# Shaping a nanobody against an ACB domain-containing protein

A loop phenylalanine stands out in this site on an ACB domain-containing protein from Pleosporales, its ring surrounded by hydrophobic side chains of the starting nanobody. All structures and effects described here are computational, with each outcome decided by a prediction of the interface and not by an assay.

Target sequence: MTGAKFQEVYKKVSDMGTRLKKEGKSGPSNDEQLQLYGYAKIAEGKDFSAASKPGMFDMAGKAKYNKWKEFVDAGVSQKDAEDKYVKVGEDILAKYDV

Starting nanobody: EVQLVESGGGLVQPGGSLRLSCAASGFTSSNIVYGWFRQAPGQEREFVALIRWQTGPTDYSDSARGRFTISRDNAKNTVYLQMNSLKPEDTGVYFCVALVLSRFILDGGEKYWGQGTQVTVSS

Numbering runs sequentially along each chain and follows no antibody scheme. The phenylalanine is target Phe57, which forms a nonpolar patch with Met56 and Met59. The binder's CDR3 loop also reaches a more polar, largely helical surface that includes target Lys21, Gln33 and Lys64. Every change is in the binder, and each mutant is made from and compared with the current lead, initially the starting nanobody.

## The CDR3 contacts and the Phe57 patch

The first change, p.Phe104Leu, replaces a CDR3 ring that rests against target Lys21. In the prediction, it seems to hurt binding. The mutant has no reliable modelled position on the target, so its contacts are unknown. A broad ring may cover the hydrocarbon stem of a lysine better than a branched leucine can.

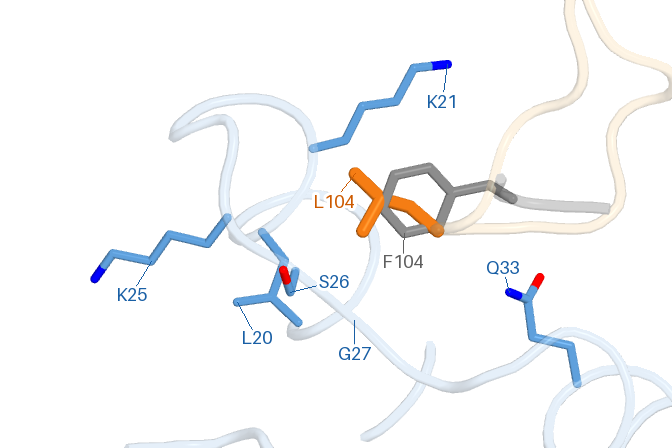
The p.Phe104Leu change, with the old side chain in gray, the new one in orange and target residues, including Lys21 and Gln33, in blue. Here and below, any dashes link polar atoms that lie close in one sampled model; a bond that most other predictions lack is treated as absent in the text.

In CDR1, p.Val33Leu lengthens a side chain that touches target Phe57 and Met59. In this mutant, the predicted interaction is weakened. No dependable complex emerges, but since both residues are hydrophobic, size or shape is the likely difficulty.

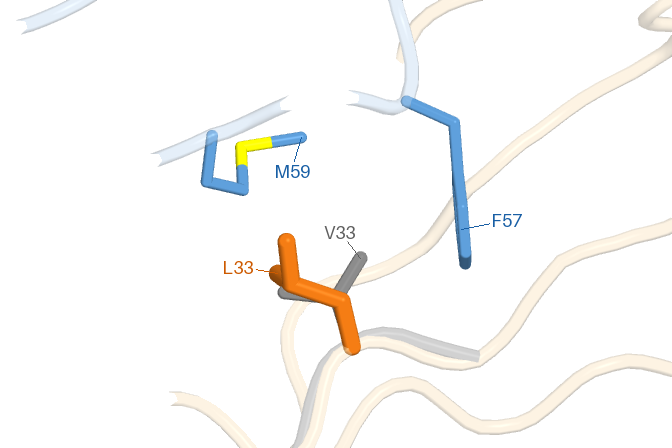
The p.Val33Leu mutant laid onto the lead's pose, beside target Phe57 and Met59.

The pair p.Asp59Phe + p.Phe104Leu alters a CDR2 contact with target Met56 and the CDR3 contact with target Lys21. The double substitution reduces predicted affinity and leaves the binder's placement uncertain. Because p.Phe104Leu is unfavorable alone, the result says little about phenylalanine at binder position 59.

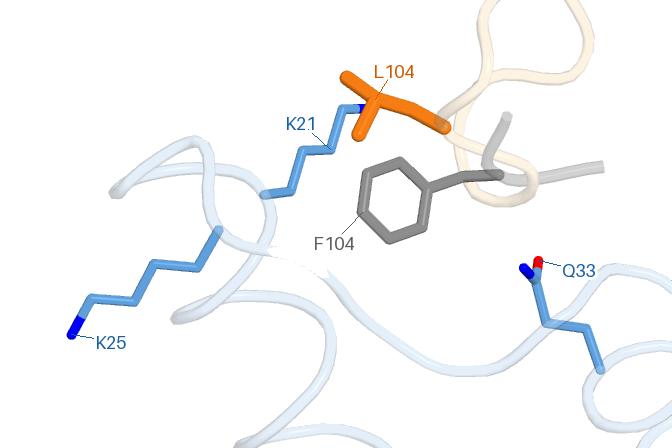
The p.Phe104Leu change in this double mutant, overlaid on the lead's pose near target Lys21, Lys25 and Gln33.

With p.Leu106Tyr, a phenol ring replaces a CDR3 leucine lying against target Gln33 and Lys64. The model estimates that this diminishes binding. It offers no trustworthy arrangement of the chains, although a long, rigid side chain could plausibly crowd the space between these helical residues.

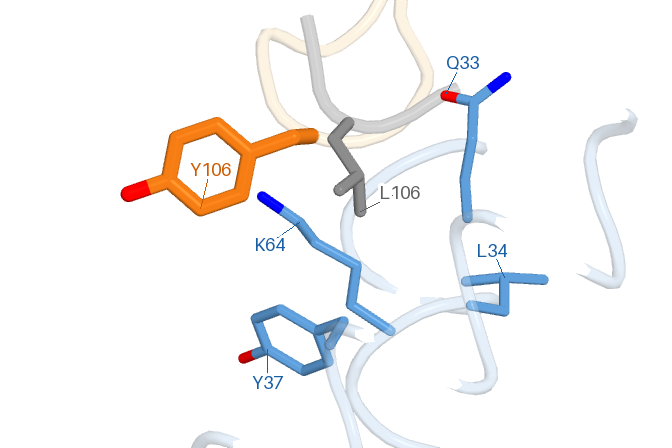
The p.Leu106Tyr mutant superimposed on the lead's pose, with target Gln33, Leu34, Tyr37 and Lys64.

Binder Arg103, in CDR3, forms a hydrogen bond to the backbone of target Lys25. If p.Arg103Ser is introduced, the computed verdict for binding is impairment. The new contacts cannot be assigned. Serine is probably too short to make the same bond, which may help hold the loop in this particular lead.

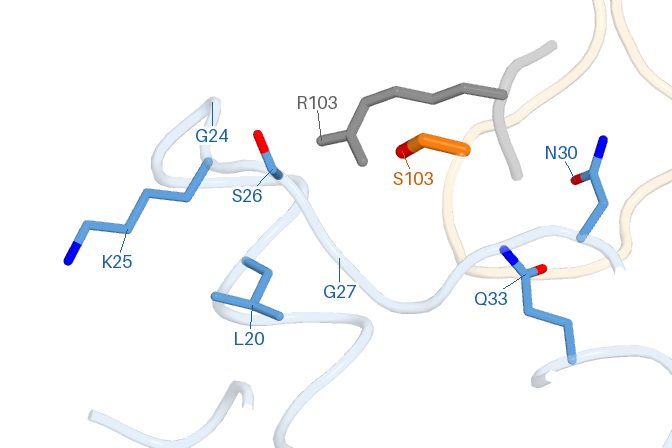
The p.Arg103Ser change near the target stretch from Gly24 to Gly27.

The combination p.Ile105Trp + p.Leu106Gln replaces CDR3 neighbors, the first touching target Asn30 and Ala63, the second target Gln33 and Lys64. Together they seem to hurt modelled binding, and no clear docking geometry results. Added bulk at 105, added polarity at 106 or both could be responsible.

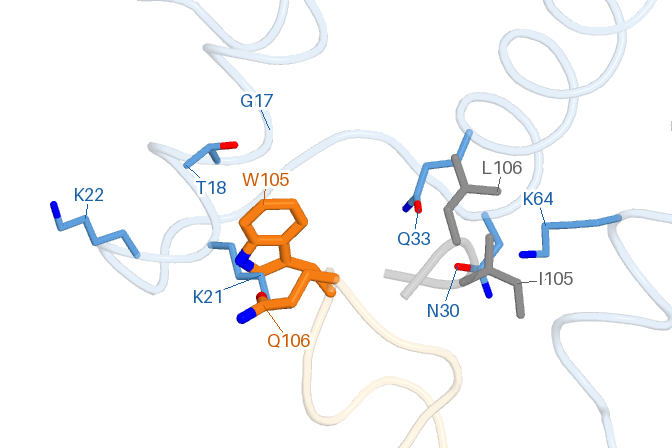
The p.Ile105Trp + p.Leu106Gln mutant laid onto the lead's pose, with target residues including Lys21, Asn30, Gln33 and Lys64.

In p.Val33Phe + p.Phe104Leu, a ring is added where valine meets target Phe57 and Met59, and another is removed beside target Lys21. The predicted interaction is weakened, with no well-defined complex to inspect. The change at 104 could account for this, so the effect of binder Phe33 remains unresolved.

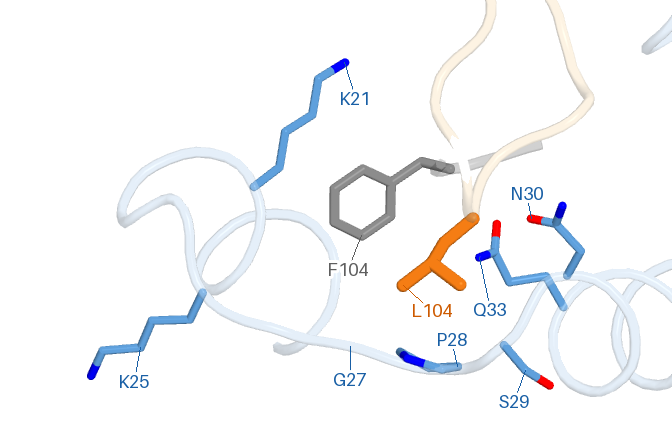
The p.Phe104Leu change of this pair, overlaid on the lead's pose near target Lys21, Pro28 and Gln33.

Binder Leu99, early in CDR3, lies against target Phe57 and Met59. The p.Leu99Arg substitution reduces expected affinity. The model cannot place this mutant with confidence, but burying a charge against nonpolar side chains is generally costly and may be the cause.

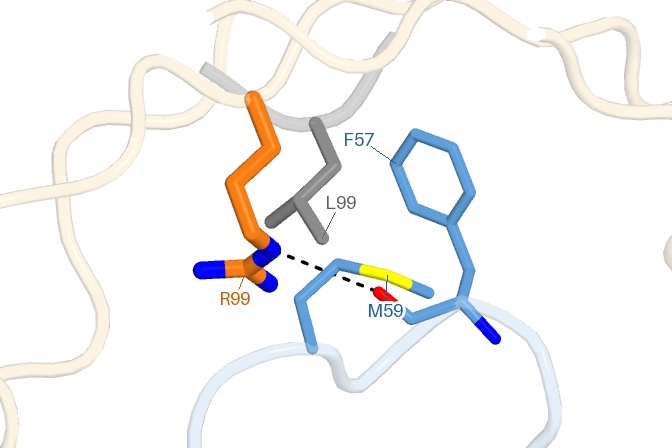
The p.Leu99Arg change beside target Phe57 and Met59.

## The helical surface and the CDR1 contact

The change p.Gly108Pro affects a CDR3 glycine that only grazes target Ala60. The model estimates that it boosts binding, and the mutant becomes the current lead. Proline makes equally little contact with Ala60, so direct packing does not explain the gain. Its ring restricts backbone rotation and may hold the loop nearer its bound shape.

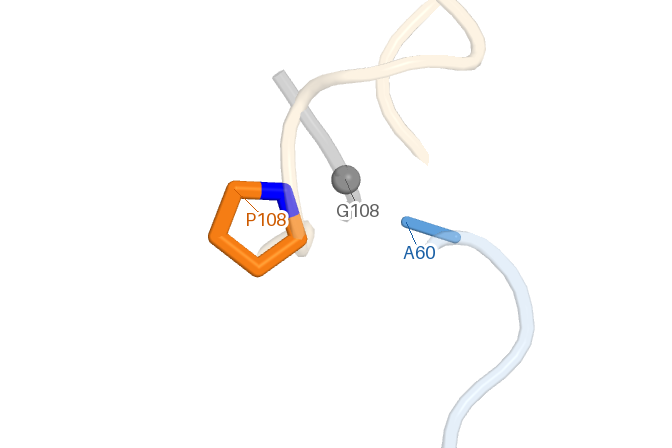
The p.Gly108Pro change next to target Ala60.

Binder Val33 still sits against target Phe57 and Met59 in this lead. If p.Val33Tyr is introduced, the predicted verdict is severe impairment of binding. No credible bound arrangement is found. Taken with the leucine result, this suggests that the position has little room beyond what valine fills.

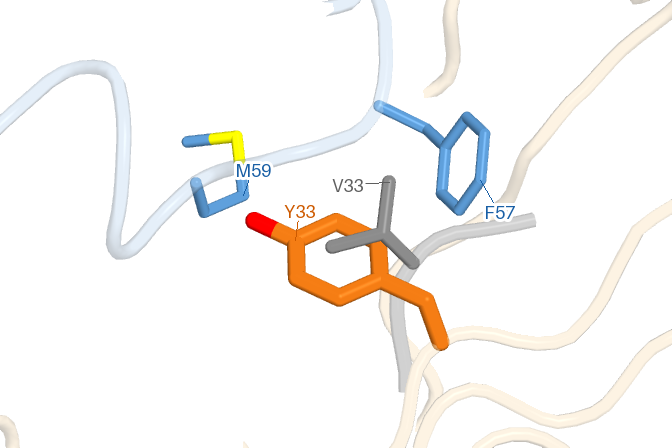
The p.Val33Tyr change with target Phe57 and Met59.

Next, p.Leu106Val shortens a side chain that now contacts target Gln33, Leu34, Tyr37 and Lys64. It seems to help predicted binding and is carried forward with Pro108. Valine gives up target Leu34 and Tyr37 but retains Gln33 and Lys64, adding a backbone hydrogen bond to the latter, while binder Phe104 gains contact with target Gln33. The smaller residue may let the loop settle more favorably, showing how a side chain can touch less while the design improves.

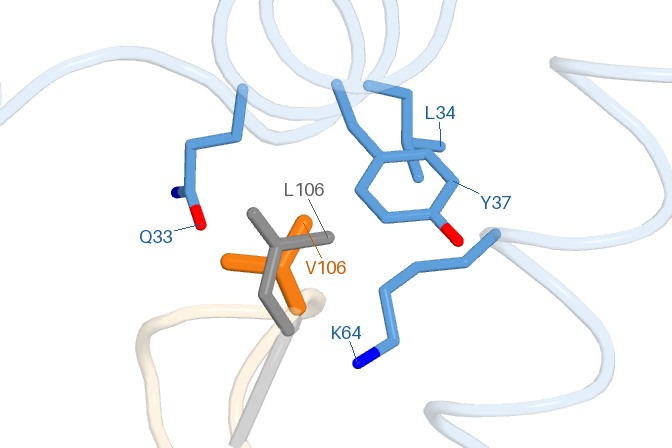
The p.Leu106Val change among target Gln33, Leu34, Tyr37 and Lys64.

The change p.Val33Leu now recurs in the updated lead, again replacing the valine against target Phe57 and Met59. In this mutant, the computed interaction is greatly weakened, and the binder's position is once more uncertain. The apparent need for a compact residue here persists despite the changes in CDR3.

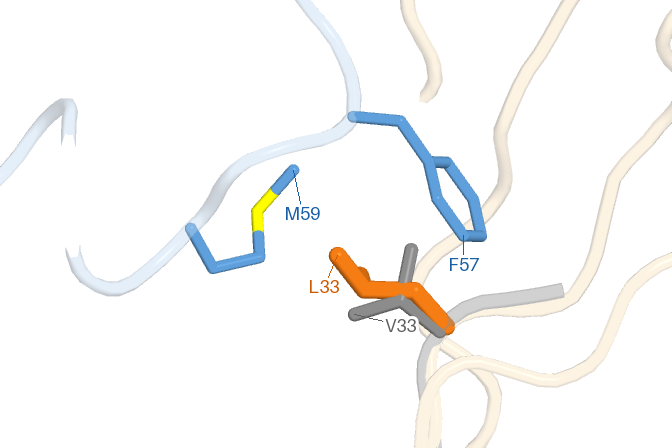
The p.Val33Leu mutant laid onto the updated lead's pose, beside target Phe57 and Met59.

The pair p.Pro57Ser + p.Phe104Trp alters a CDR2 proline with no consistent target contact and the CDR3 ring that meets target Lys21 and Gln33. The double substitution enhances predicted affinity, and both changes enter the current lead. Binder Trp104 keeps the old contacts and extends to target Leu20, Gly27 and Pro28, while binder Arg103 loses its hydrogen bond to target Lys25. Binder Ser57 makes no lasting contact, so the broader indole ring is the likelier contributor, but neither change is tested alone.

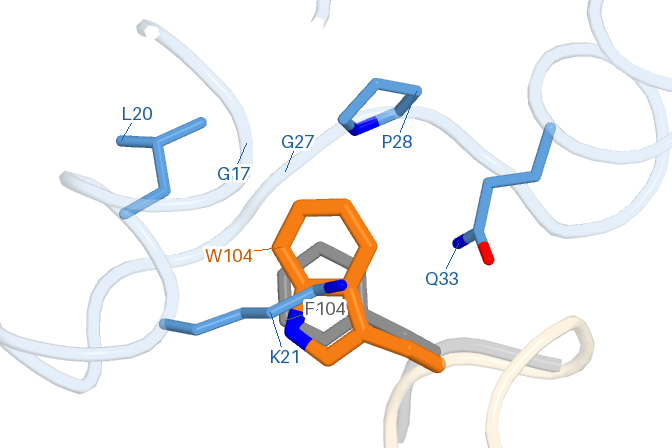
The p.Phe104Trp change with target Gly17, Leu20, Lys21, Gly27, Pro28 and Gln33.

## Around target Gln33 and Phe57

The change p.Ile105Val trims a residue that touches target Asn30, Gln33, Leu34 and Ala63 and makes a backbone hydrogen bond to Gln33. The model estimates that binding is essentially unchanged, and the lead keeps isoleucine. Valine loses only the Ala63 contact, which therefore appears dispensable.

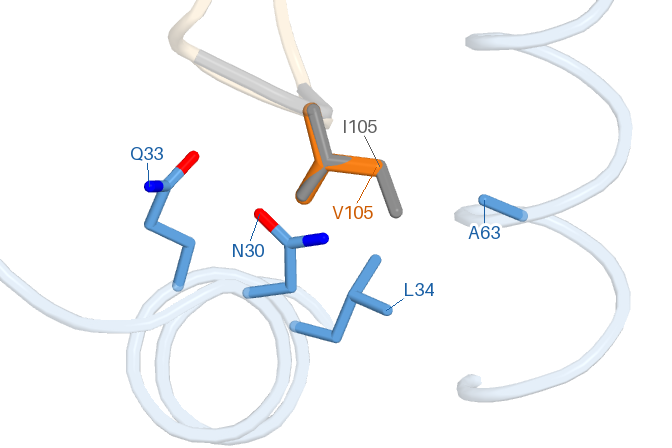
The p.Ile105Val change among target Asn30, Gln33, Leu34 and Ala63.

Binder Leu99 spans target Phe57 and Met59. If p.Leu99Val is introduced, the computed verdict is a large loss of binding. Valine still meets Phe57 but no longer reaches Met59. Alongside the arginine result, this implies that the position needs both nonpolar character and sufficient length. The same shortening thus has opposite effects at binder positions 99 and 106.

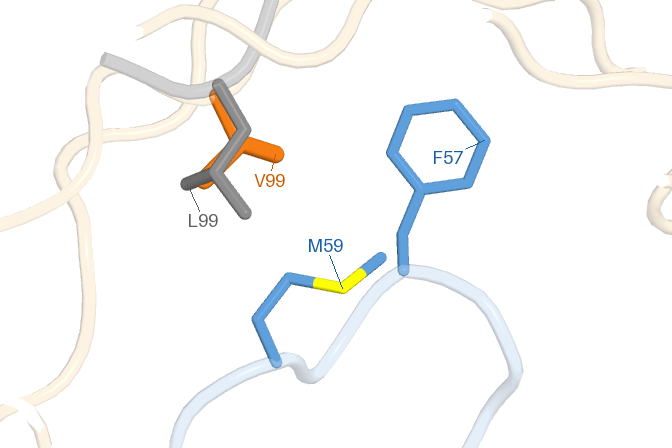
The p.Leu99Val change beside target Phe57 and Met59.

In CDR1, p.Tyr34Phe removes the hydroxyl from a residue that only brushes target Phe57. This seems not to matter for predicted binding, and the change is not kept. The new ring remains peripheral, which probably explains the tolerance. Binder Arg103 regains its hydrogen bond to the backbone of target Lys25, without evident benefit.

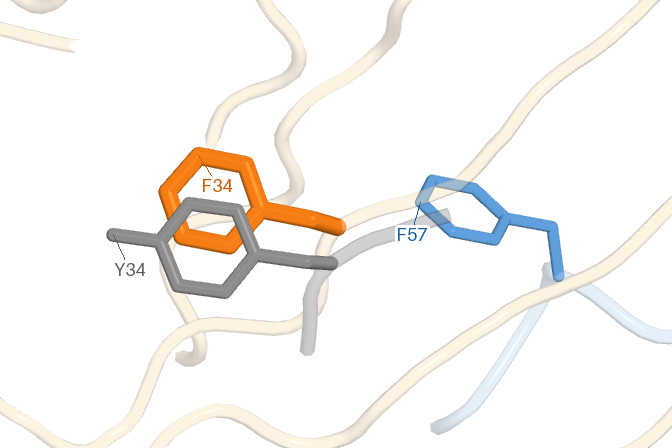
The p.Tyr34Phe change near target Phe57.

The combination p.Leu50Trp + p.Leu99Met replaces a CDR2 leucine touching target Phe57 and the CDR3 leucine touching target Phe57 and Met59. In this mutant, the modelled interaction is sharply weakened, and no reliable complex is obtained. Tryptophan may overfill the space around Phe57, or flexible methionine may fit less snugly than leucine; their effects cannot be separated.

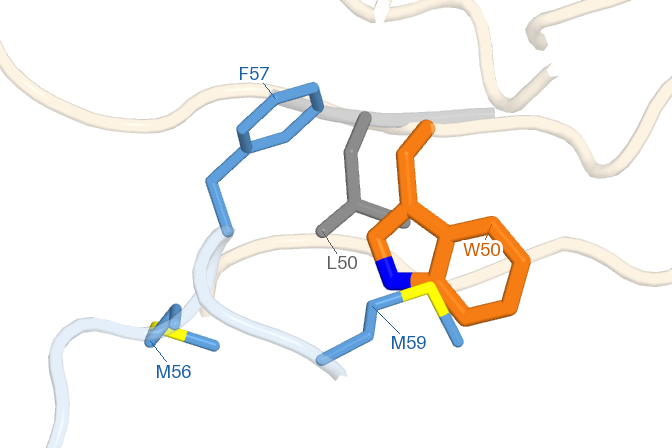
The p.Leu50Trp change with target Met56, Phe57 and Met59.

Binder Ile105 lies against target Asn30, Gln33, Leu34 and Ala63, with its backbone bonded to Gln33. The p.Ile105Pro substitution greatly reduces predicted affinity. Proline still touches Asn30 and Gln33 but loses Leu34, Ala63 and the hydrogen bond, and a restored bond from binder Arg103 to target Lys25 does not compensate. Since valine gives up Ala63 harmlessly, the likelier causes are the lost Leu34 contact and proline's backbone, which is constrained and has no amide hydrogen to donate.

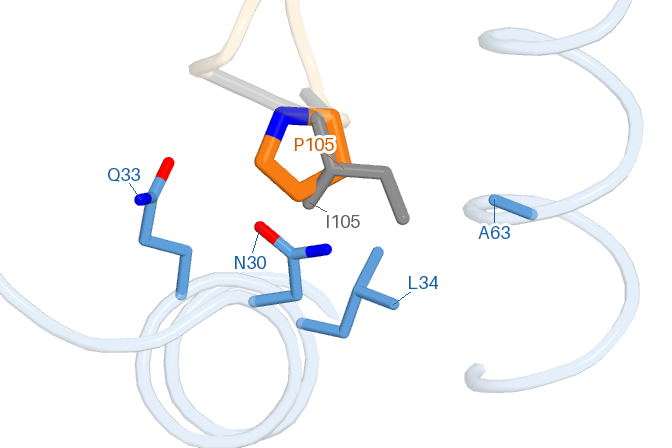
The p.Ile105Pro change among target Asn30, Gln33, Leu34 and Ala63.

The change p.Arg103Ser returns in a lead whose arginine only skims target Gly24, Asn30 and Gln33. The model estimates about the same binding, so the lead stands. Serine lightly touches target Asn30 and Gln33, and binder Trp104 picks up target Gly17. The earlier penalty may be absent because this lead already lacks the arginine's hydrogen bond to target Lys25.

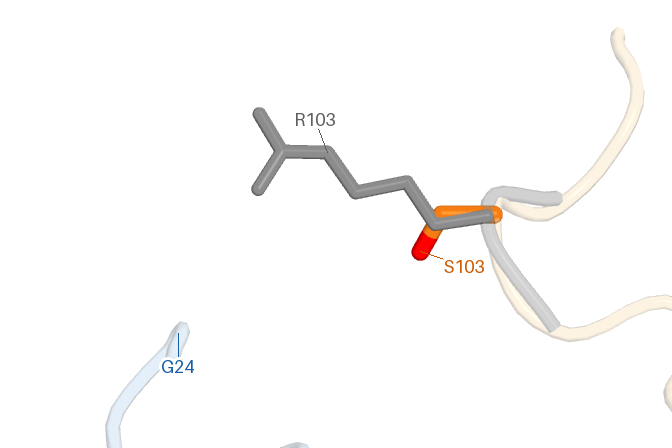
The p.Arg103Ser change near target Gly24.

## The interface as a whole

The best design of the series carries p.Pro57Ser + p.Phe104Trp + p.Leu106Val + p.Gly108Pro. Its predicted binding is far better than that of the starting nanobody, and its interface is modelled with confidence.

Final sequence: EVQLVESGGGLVQPGGSLRLSCAASGFTSSNIVYGWFRQAPGQEREFVALIRWQTGSTDYSDSARGRFTISRDNAKNTVYLQMNSLKPEDTGVYFCVALVLSRWIVDPGEKYWGQGTQVTVSS

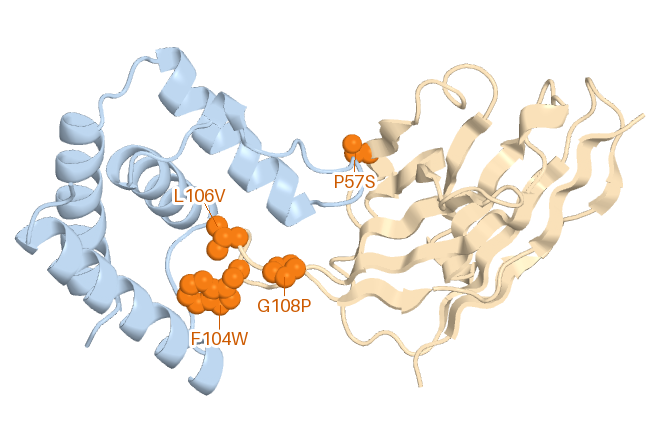
The whole final complex, with the target in pale blue, the binder in pale orange and side chains that differ from the start as orange spheres.

The predictions favor a closely fitted hydrophobic cradle for target Phe57 and Met59, with compact valine at binder position 33 and the longer leucine at 99. Binder Phe37, Phe47, Leu50, Val97 and Lys111 also surround target Phe57, while binder Leu101 meets target Met59 and binder Phe47 and Asp59 meet target Met56. None of these supporting residues is varied alone.

On the helical surface, the predictions favor a broad aromatic at binder position 104, isoleucine or valine at 105, valine at 106 and proline at 108. This arrangement allows backbone hydrogen bonds to target Gln33 and Lys64 and retains a salt bridge, untested here, between binder Asp107 and target Lys21. In this setting, the binder tolerates serine at 103 or phenylalanine at 34. The changes to avoid are larger residues at 33, a charged or shorter one at 99, leucine at 104, proline at 105 and a bulky ring at 106.